# A Nanobody Against a Response Regulator from Comamonadaceae

Target, a response regulator from Comamonadaceae (possibly one domain of it): SGERPYRILVVEDSFLVVTLLEEIFEGLGWLFVGPATRVVDALDLARTGDFDAALLDVNLNGEMSWEVARVLAERGVPFVFSTGYNMKTVLPADLSGTAVISKPFRISDVADKIRETIAIRRAGK

Starting nanobody: EVQLVESGGGLVQPGGSLRLSCTTSTSIFRIFAMGWYRQAPGKQRELVASILNTGRTKYADSMKGRFTISRDNARNTVFLEMNNLTTEDTAVYYCNALLIGRGGEVAEYWGQGTQVTVSS

A model of the two together, with the target as the first chain:
Amino acid sequence: SGERPYRILVVEDSFLVVTLLEEIFEGLGWLFVGPATRVVDALDLARTGDFDAALLDVNLNGEMSWEVARVLAERGVPFVFSTGYNMKTVLPADLSGTAVISKPFRISDVADKIRETIAIRRAGK
Amino acid sequence: EVQLVESGGGLVQPGGSLRLSCTTSTSIFRIFAMGWYRQAPGKQRELVASILNTGRTKYADSMKGRFTISRDNARNTVFLEMNNLTTEDTAVYYCNALLIGRGGEVAEYWGQGTQVTVSS
């Protein structure tokens, strides 16, 4: 198409998952921003980076990504949470409407959810 | 069910070497990648090395040159050869694998860990 490829921030501490996502994004023509494996690094990118959406692991090796999500929300950047296996995750009240992908995930679900989240944001909702 | 079985850990003197291995049991999933992490007491878990089904490798910067990851695809086994060990390498070493099912389901599995202790 003639559209600029999506730029997606990835906040994820599993290197194998990151590597798979890089291949998926390459196949889609999307640009991979990151990865950020620690909250402090993710905050730096979230505050200043140029991207269309983010995929945020909720639990980065014991650190919760809530503040990263809040920075993105303040900037009006859409994002999707990713949760761990068999984890019961309670989102903070201010983030309770956020789209979530549970692990294990389907490859197509990741791309579709990101597209959906971008579309909702661009429609002004 | 998928199981990852680690072996090769133990006690070794500074300057010594160890070879860790990890075998993945699966008959229905495709193995995308395998890797090794480690966790020392009171520290966060950190990547050591990974290897794709294609043989492509990646190492954490601090491990480069001393550690070698390799794979025996026929046996679904990954190896970590660790040379010139120091007390800073003491940790529990975890094998992991990323598997892809027929419907494109992505699942990550972890071993129980194997202790490596470097001590004089």

Every structure here was computed, and the effect of each sequence change was inferred from how favorably a structure prediction model judged the interface; nothing was measured. Residues are numbered sequentially along each chain.

## The CDR3 edge and the tip of CDR1

The first round made one mutation in the binder's CDR3, V106D. Predicted binding was far weaker, so the starting design remained the best design so far. In that design, V106 rested against the target's L20, F105 and I107, and its backbone paired with the backbone of F105. With aspartate there, the model gave no dependable placement of the binder, so there were no new contacts to read. A likely reason is that a negative charge suits this nonpolar pocket poorly.

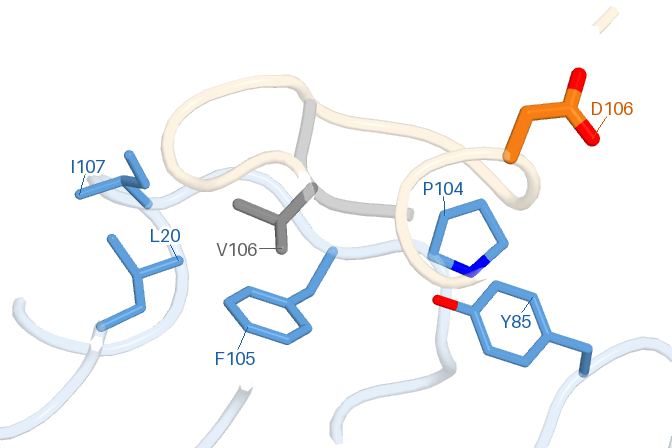
V106D laid onto the earlier design's pose, with the old side chain in gray, the new one in orange and the target's L20, Y85, P104, F105 and I107 in blue. Throughout, dashed lines are the polar contacts of just the one model drawn; the text goes by what most predictions agree on, which may be fewer bonds.

The next round combined F32W and M34V in CDR1 with G104I in CDR3. Computed binding stayed about level, and the starting design was kept. The binder's F32 had lain against the target's T19, L20 and E23, and W32 touched the same three. Position 34 made only slight contact with the target's L16 before and after. I104 kept the backbone pairing with the target's I107 and added side-chain contact to it. One aromatic ring had replaced another at position 32, which may be why so little changed there.

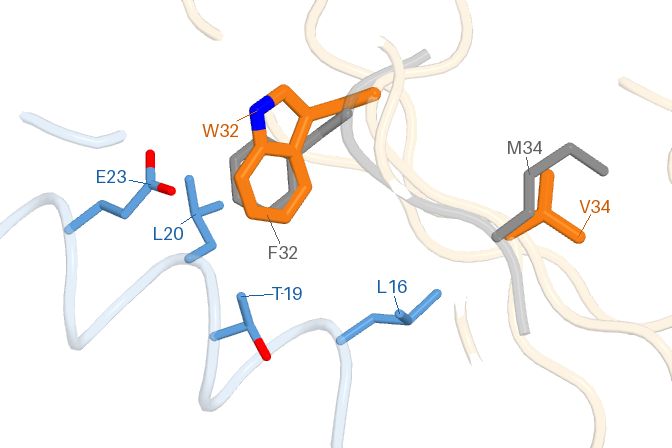
F32W and M34V beside the target's L16, T19, L20 and E23.

A single CDR3 mutation followed, A107Y. By the model, this version was more likely to bind, and it became the best design so far. The binder's A107 had only brushed the target's Y85 and P104, whereas Y107 settled firmly against P104. The larger side chain probably offered more surface to the proline.

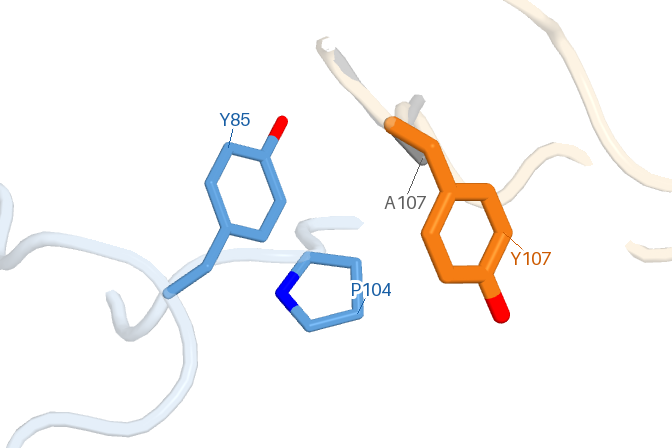
A107Y beside the target's Y85 and P104.

## CDR1 and CDR2 over the target's helix

Four mutations came together in this round: F32Y in CDR1 and S50R, L52T and R56S in CDR2. The combination was expected to be a stronger binder, and it was carried forward. Y32 kept the contacts of F32 with the target's T19, L20 and E23 and added a hydrogen bond to E23. S50 had sat against the target's F15; R50 instead reached L16 and T19, with a hydrogen bond to T19. There were losses too. T52 made much less of T19 than L52 had, S56 gave up a light contact with E23, and the binder's unchanged A33 let go of L16. The new polar contacts may have outweighed these losses, but the round could not say which mutation mattered.

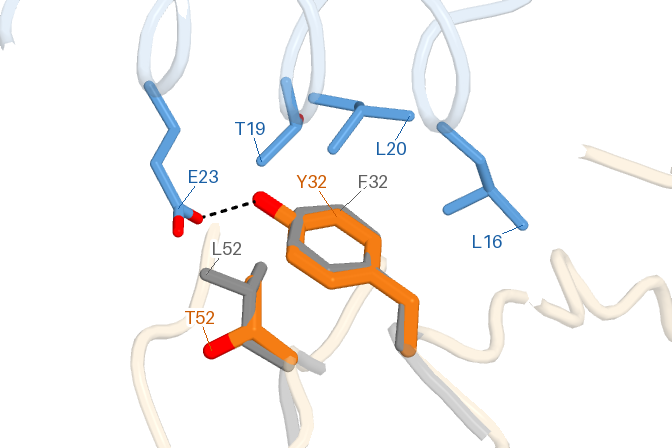
F32Y and L52T beside the target's L16, T19, L20 and E23.

## The middle and far end of CDR3

L98R, a lone mutation in the middle of CDR3, came next. Predicted binding fell sharply, and the best design so far was unchanged. L98 had been in contact with three nonpolar target residues, L16, V17 and L20. The model could not place the arginine version reliably, perhaps because a charged side chain fits poorly among such neighbors.

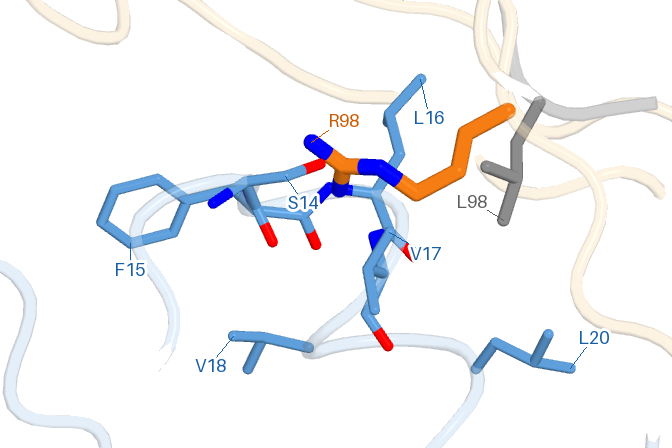
L98R laid onto the earlier design's pose, near the target's S14, F15, L16, V17, V18 and L20.

The same position was then given a large aromatic side chain, L98W. This version, too, was predicted to bind far more weakly, and it was set aside. Again no trustworthy placement emerged. Tryptophan is largely nonpolar, so charge cannot be the whole story at position 98; its bulk may have been too much for the space that leucine filled.

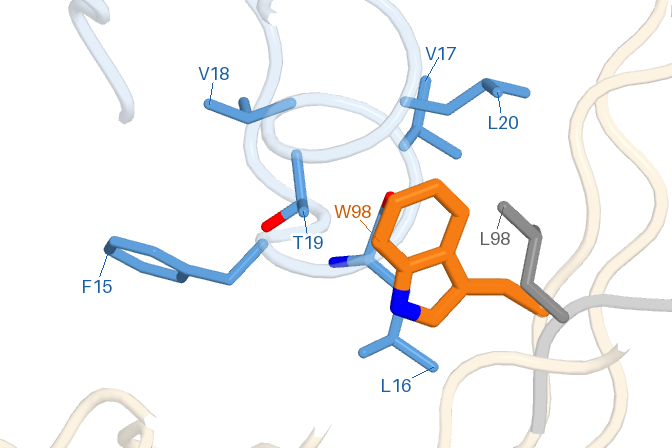
L98W laid onto the earlier design's pose, near the target's F15, L16, V17, V18, T19 and L20.

Near the end of CDR3, the next round tested E108F. It was much less likely to bind, by the model, and the best design so far stood. E108 had made a hydrogen bond to the target's S14, while its backbone made another to Y85. Phenylalanine's side chain cannot form hydrogen bonds, so the link to S14 could not be kept, which may explain part of the drop. The model offered no reliable new arrangement to check this against.

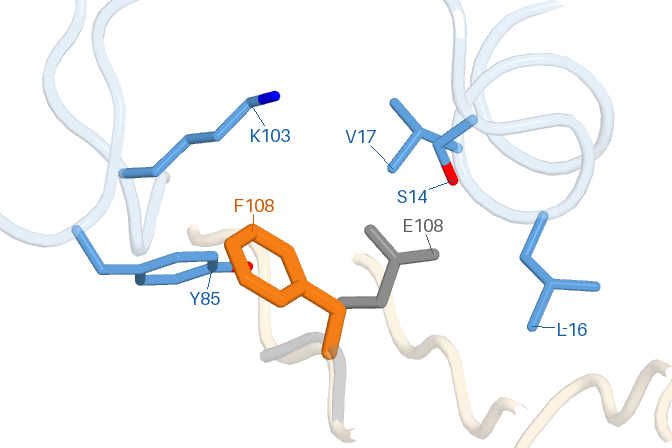
E108F laid onto the earlier design's pose, near the target's S14, L16, V17, Y85 and K103.

## CDR3 facing the target's I107 and P104

This round brought in three aspartates: N53D in CDR2, and N96D and G104D in CDR3. Computed binding went up, and the triple mutant became the best design so far. Position 53 had no steady contact with the target before or after, and D96 touched L16 just as N96 had. D104 kept the backbone pairing with the target's I107 and also placed its side chain against that residue. Elsewhere, the binder's A33 regained its contact with L16, while K58 lost most of its hold on F15. The added contact at D104 may have helped, but the three mutations were not separated.

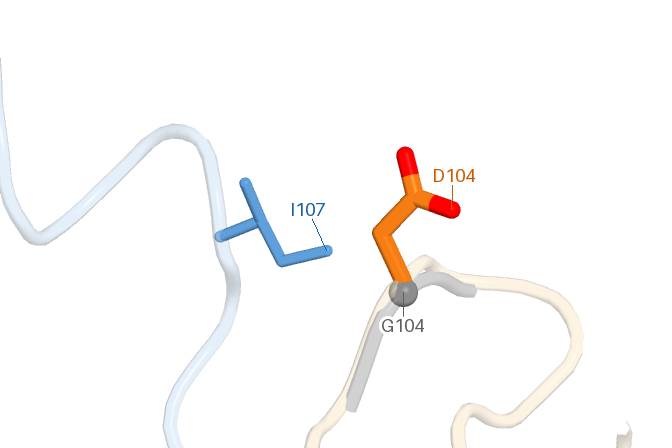
G104D beside the target's I107.

Position 107 was then revisited with Y107I. Predicted binding was essentially unmoved, and the tyrosine was retained. The binder's new isoleucine touched both Y85 and P104 of the target, and K58 leaned on F15 again. Against that, the binder's E105 lost its salt bridge with the target's R106, and the backbone of V106 lost its hydrogen bond to Y85. These gains and losses may have roughly cancelled, since isoleucine also offers P104 a sizeable nonpolar surface.

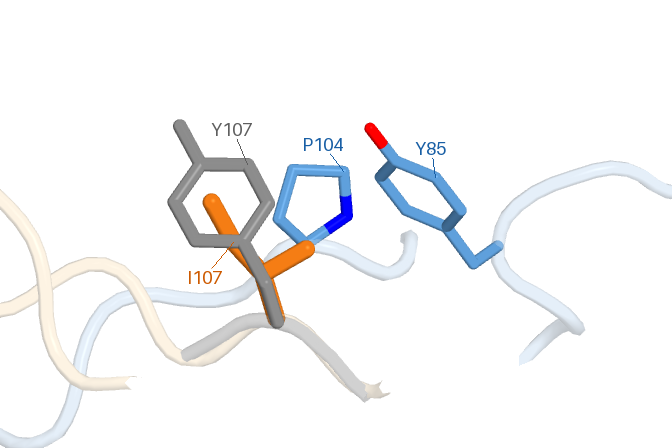
Y107I beside the target's Y85 and P104.

D104N followed, removing one negative charge and changing little else in the side chain. It was expected to bind about as well as its parent, so the parent was kept. N104 held on to the backbone pairing with the target's I107 but lost the side-chain contact, and the salt bridge between the binder's E105 and the target's R106 disappeared as well. The pairing runs through the backbone, which may be why the side chain mattered so little.

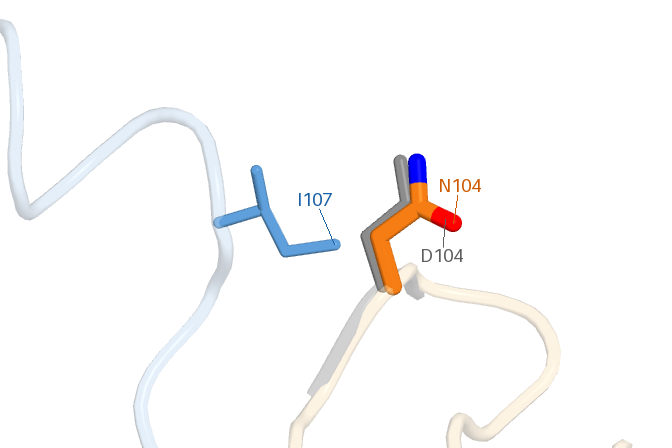
D104N beside the target's I107.

## CDR1, CDR2 and CDR3 changed together

Here M34W and G35M in CDR1 were joined by L98M and V106Y in CDR3. The combination was predicted to bind more weakly, and it was not carried forward. M98 still reached the target's L16, V17 and L20, and M35 gained contact with F15 and L16. Y106, however, lost V106's packing against F105 and its backbone hydrogen bond to Y85. Three unchanged binder residues also lost contacts: A33 with L16, R50 its hydrogen bond to T19, and I100 with I107. The larger side chains may have shifted the fit, though no single one can be blamed.

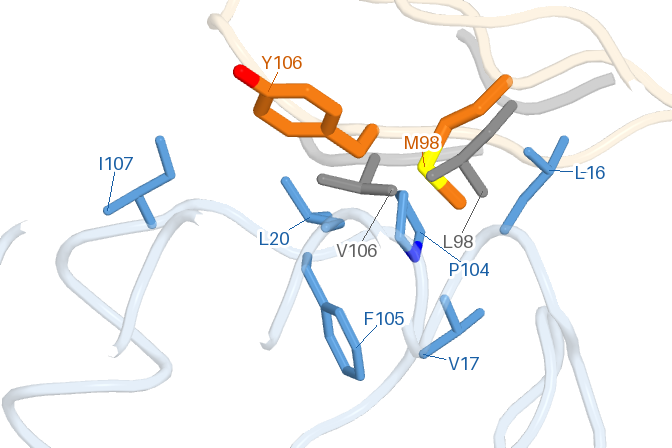
V106Y and L98M beside the target's L16, V17, L20, P104, F105 and I107.

The next set was A33I in CDR1, K58I in CDR2 and Y107M in CDR3. Its predicted binding was far weaker, leaving the best design so far in place. Before the change, A33 touched the target's L16, K58 lightly met F15, and Y107 sat against P104. No dependable placement was found for the triple mutant, so the contacts do not show which mutation did the harm. Isoleucine is much bulkier than alanine, and crowding at position 33 is one possibility.

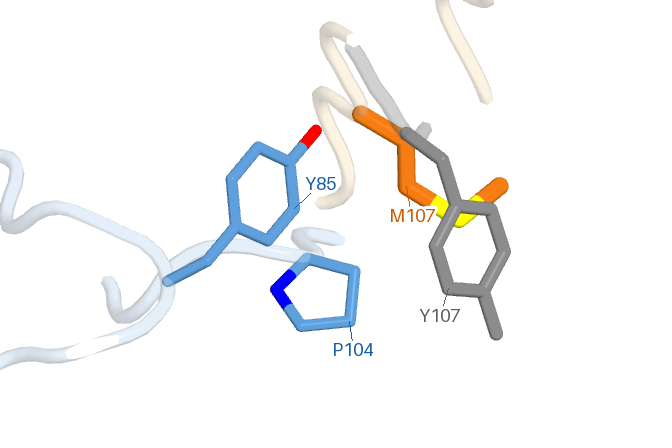
Y107M laid onto the earlier design's pose, near the target's Y85 and P104.

Four mutations were then combined: Y32R and A33V in CDR1, T52S in CDR2 and Y107K in CDR3. Computed binding went down by a large margin, and the parent was retained. R32 formed a salt bridge with the target's E23 but kept only L20 of its nonpolar contacts, and K107 barely met P104. V33 held L16 and added T19, while S52 made only slight contacts. R50 gained a salt bridge with the target's E22, but D53 now lay near the like-charged E23. The binder also lost E105's salt bridge with R106, I100's contact with I107 and the backbone hydrogen bond from V106 to Y85. The new charge pairs apparently did not make up for what was lost.

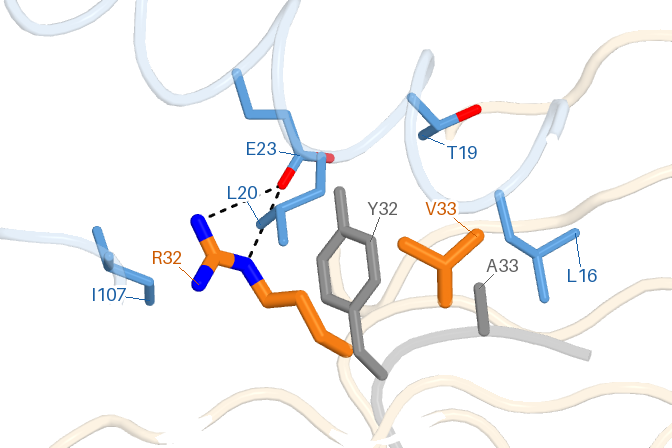
Y32R and A33V beside the target's L16, T19, L20, E23 and I107.

Y32L in CDR1, R50S in CDR2 and E108M in CDR3 made up the next round. This version was expected to be a much weaker binder, and it was dropped. L32 touched only L20, losing T19 and E23. S50 returned to F15 and kept a hydrogen bond to T19. M108 still lay against Y85 but lost both the hydrogen bond to S14 and the backbone one to Y85. K58 gained F15 and a salt bridge with E22, while contacts from A33, I100 and the backbone of G103 were lost. Fewer polar links probably contributed, but the three mutations cannot be told apart.

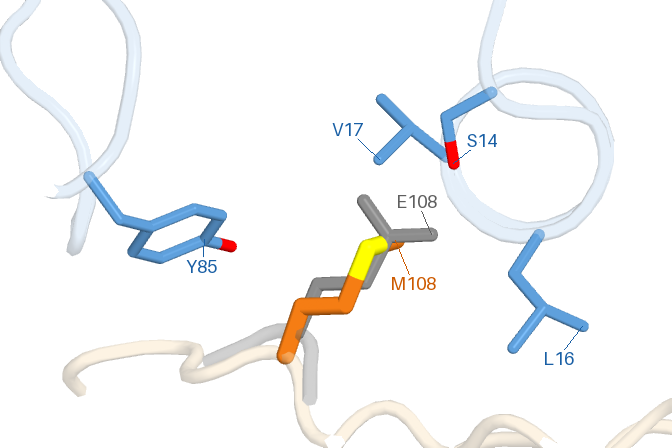
E108M beside the target's S14, L16, V17 and Y85.

Another round joined M34F and G35Y in CDR1 to D96L and E105N in CDR3. It was far less likely to bind, by the model, and the best design so far was left as it was. Positions 34 and 35 had only grazed the target's L16, D96 had rested on it, and E105 had made a salt bridge with R106. No reliable placement was produced. That salt bridge had already vanished in two single-mutation rounds without a change in predicted binding, so its loss alone is an unlikely cause. Putting two large aromatic side chains into CDR1 may have disturbed the fit.

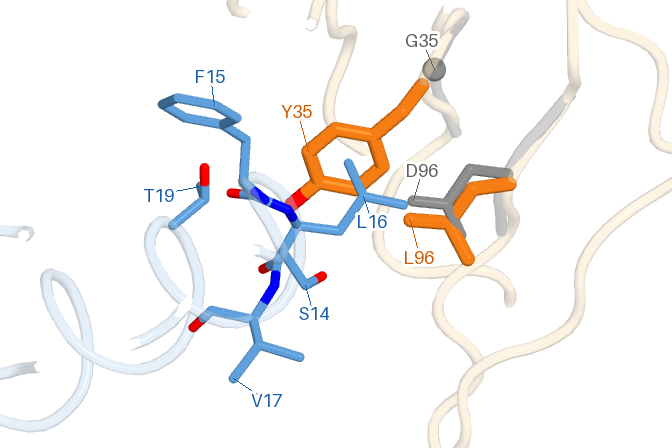
G35Y and D96L laid onto the earlier design's pose, near the target's S14, F15, L16, V17 and T19.

That was the last round. The overall best was therefore the design that gained N53D, N96D and G104D, on top of A107Y and the four mutations F32Y, S50R, L52T and R56S. It was predicted to bind far more tightly than the starting nanobody.

Final design: EVQLVESGGGLVQPGGSLRLSCTTSTSIFRIYAMGWYRQAPGKQRELVARITDTGSTKYADSMKGRFTISRDNARNTVFLEMNNLTTEDTAVYYCDALLIGRGDEVYEYWGQGTQVTVSS

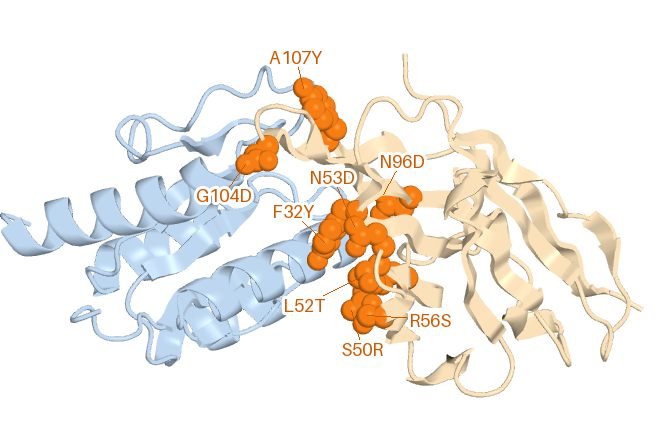
The whole final complex, with the target in pale blue, the binder in pale orange, and the side chains that differ from the start as orange spheres.

## What this target wants from a binder

The predictions favor a nonpolar center in CDR3. Position 98 faces the target's L16, V17 and L20 and is best left as leucine: arginine and tryptophan each failed there alone, and methionine was tried only within a weaker combination. Position 106, against L20, F105 and I107, favors valine. Aspartate alone was strongly disfavored, and tyrosine appeared only in a mixture that did worse.

Position 108 favors glutamate, which can hydrogen-bond to S14. Phenylalanine alone was much worse, and methionine was part of a much weaker set. At position 107, a sizeable nonpolar side chain facing P104 is favored, with tyrosine and isoleucine about equal. Position 104 is more forgiving, since its main link to I107 runs through the backbone.

In CDR1, an aromatic residue at position 32 suits T19, L20 and E23; arginine and leucine there appeared only in much weaker combinations. Arginine at position 50 came in with a successful group, so its own value is likely but unproven. Bulk at positions 33 to 35 calls for caution, again on evidence from combinations only.

The main things to avoid are charge or excess bulk in the nonpolar center, and trading several established contacts for a new salt bridge.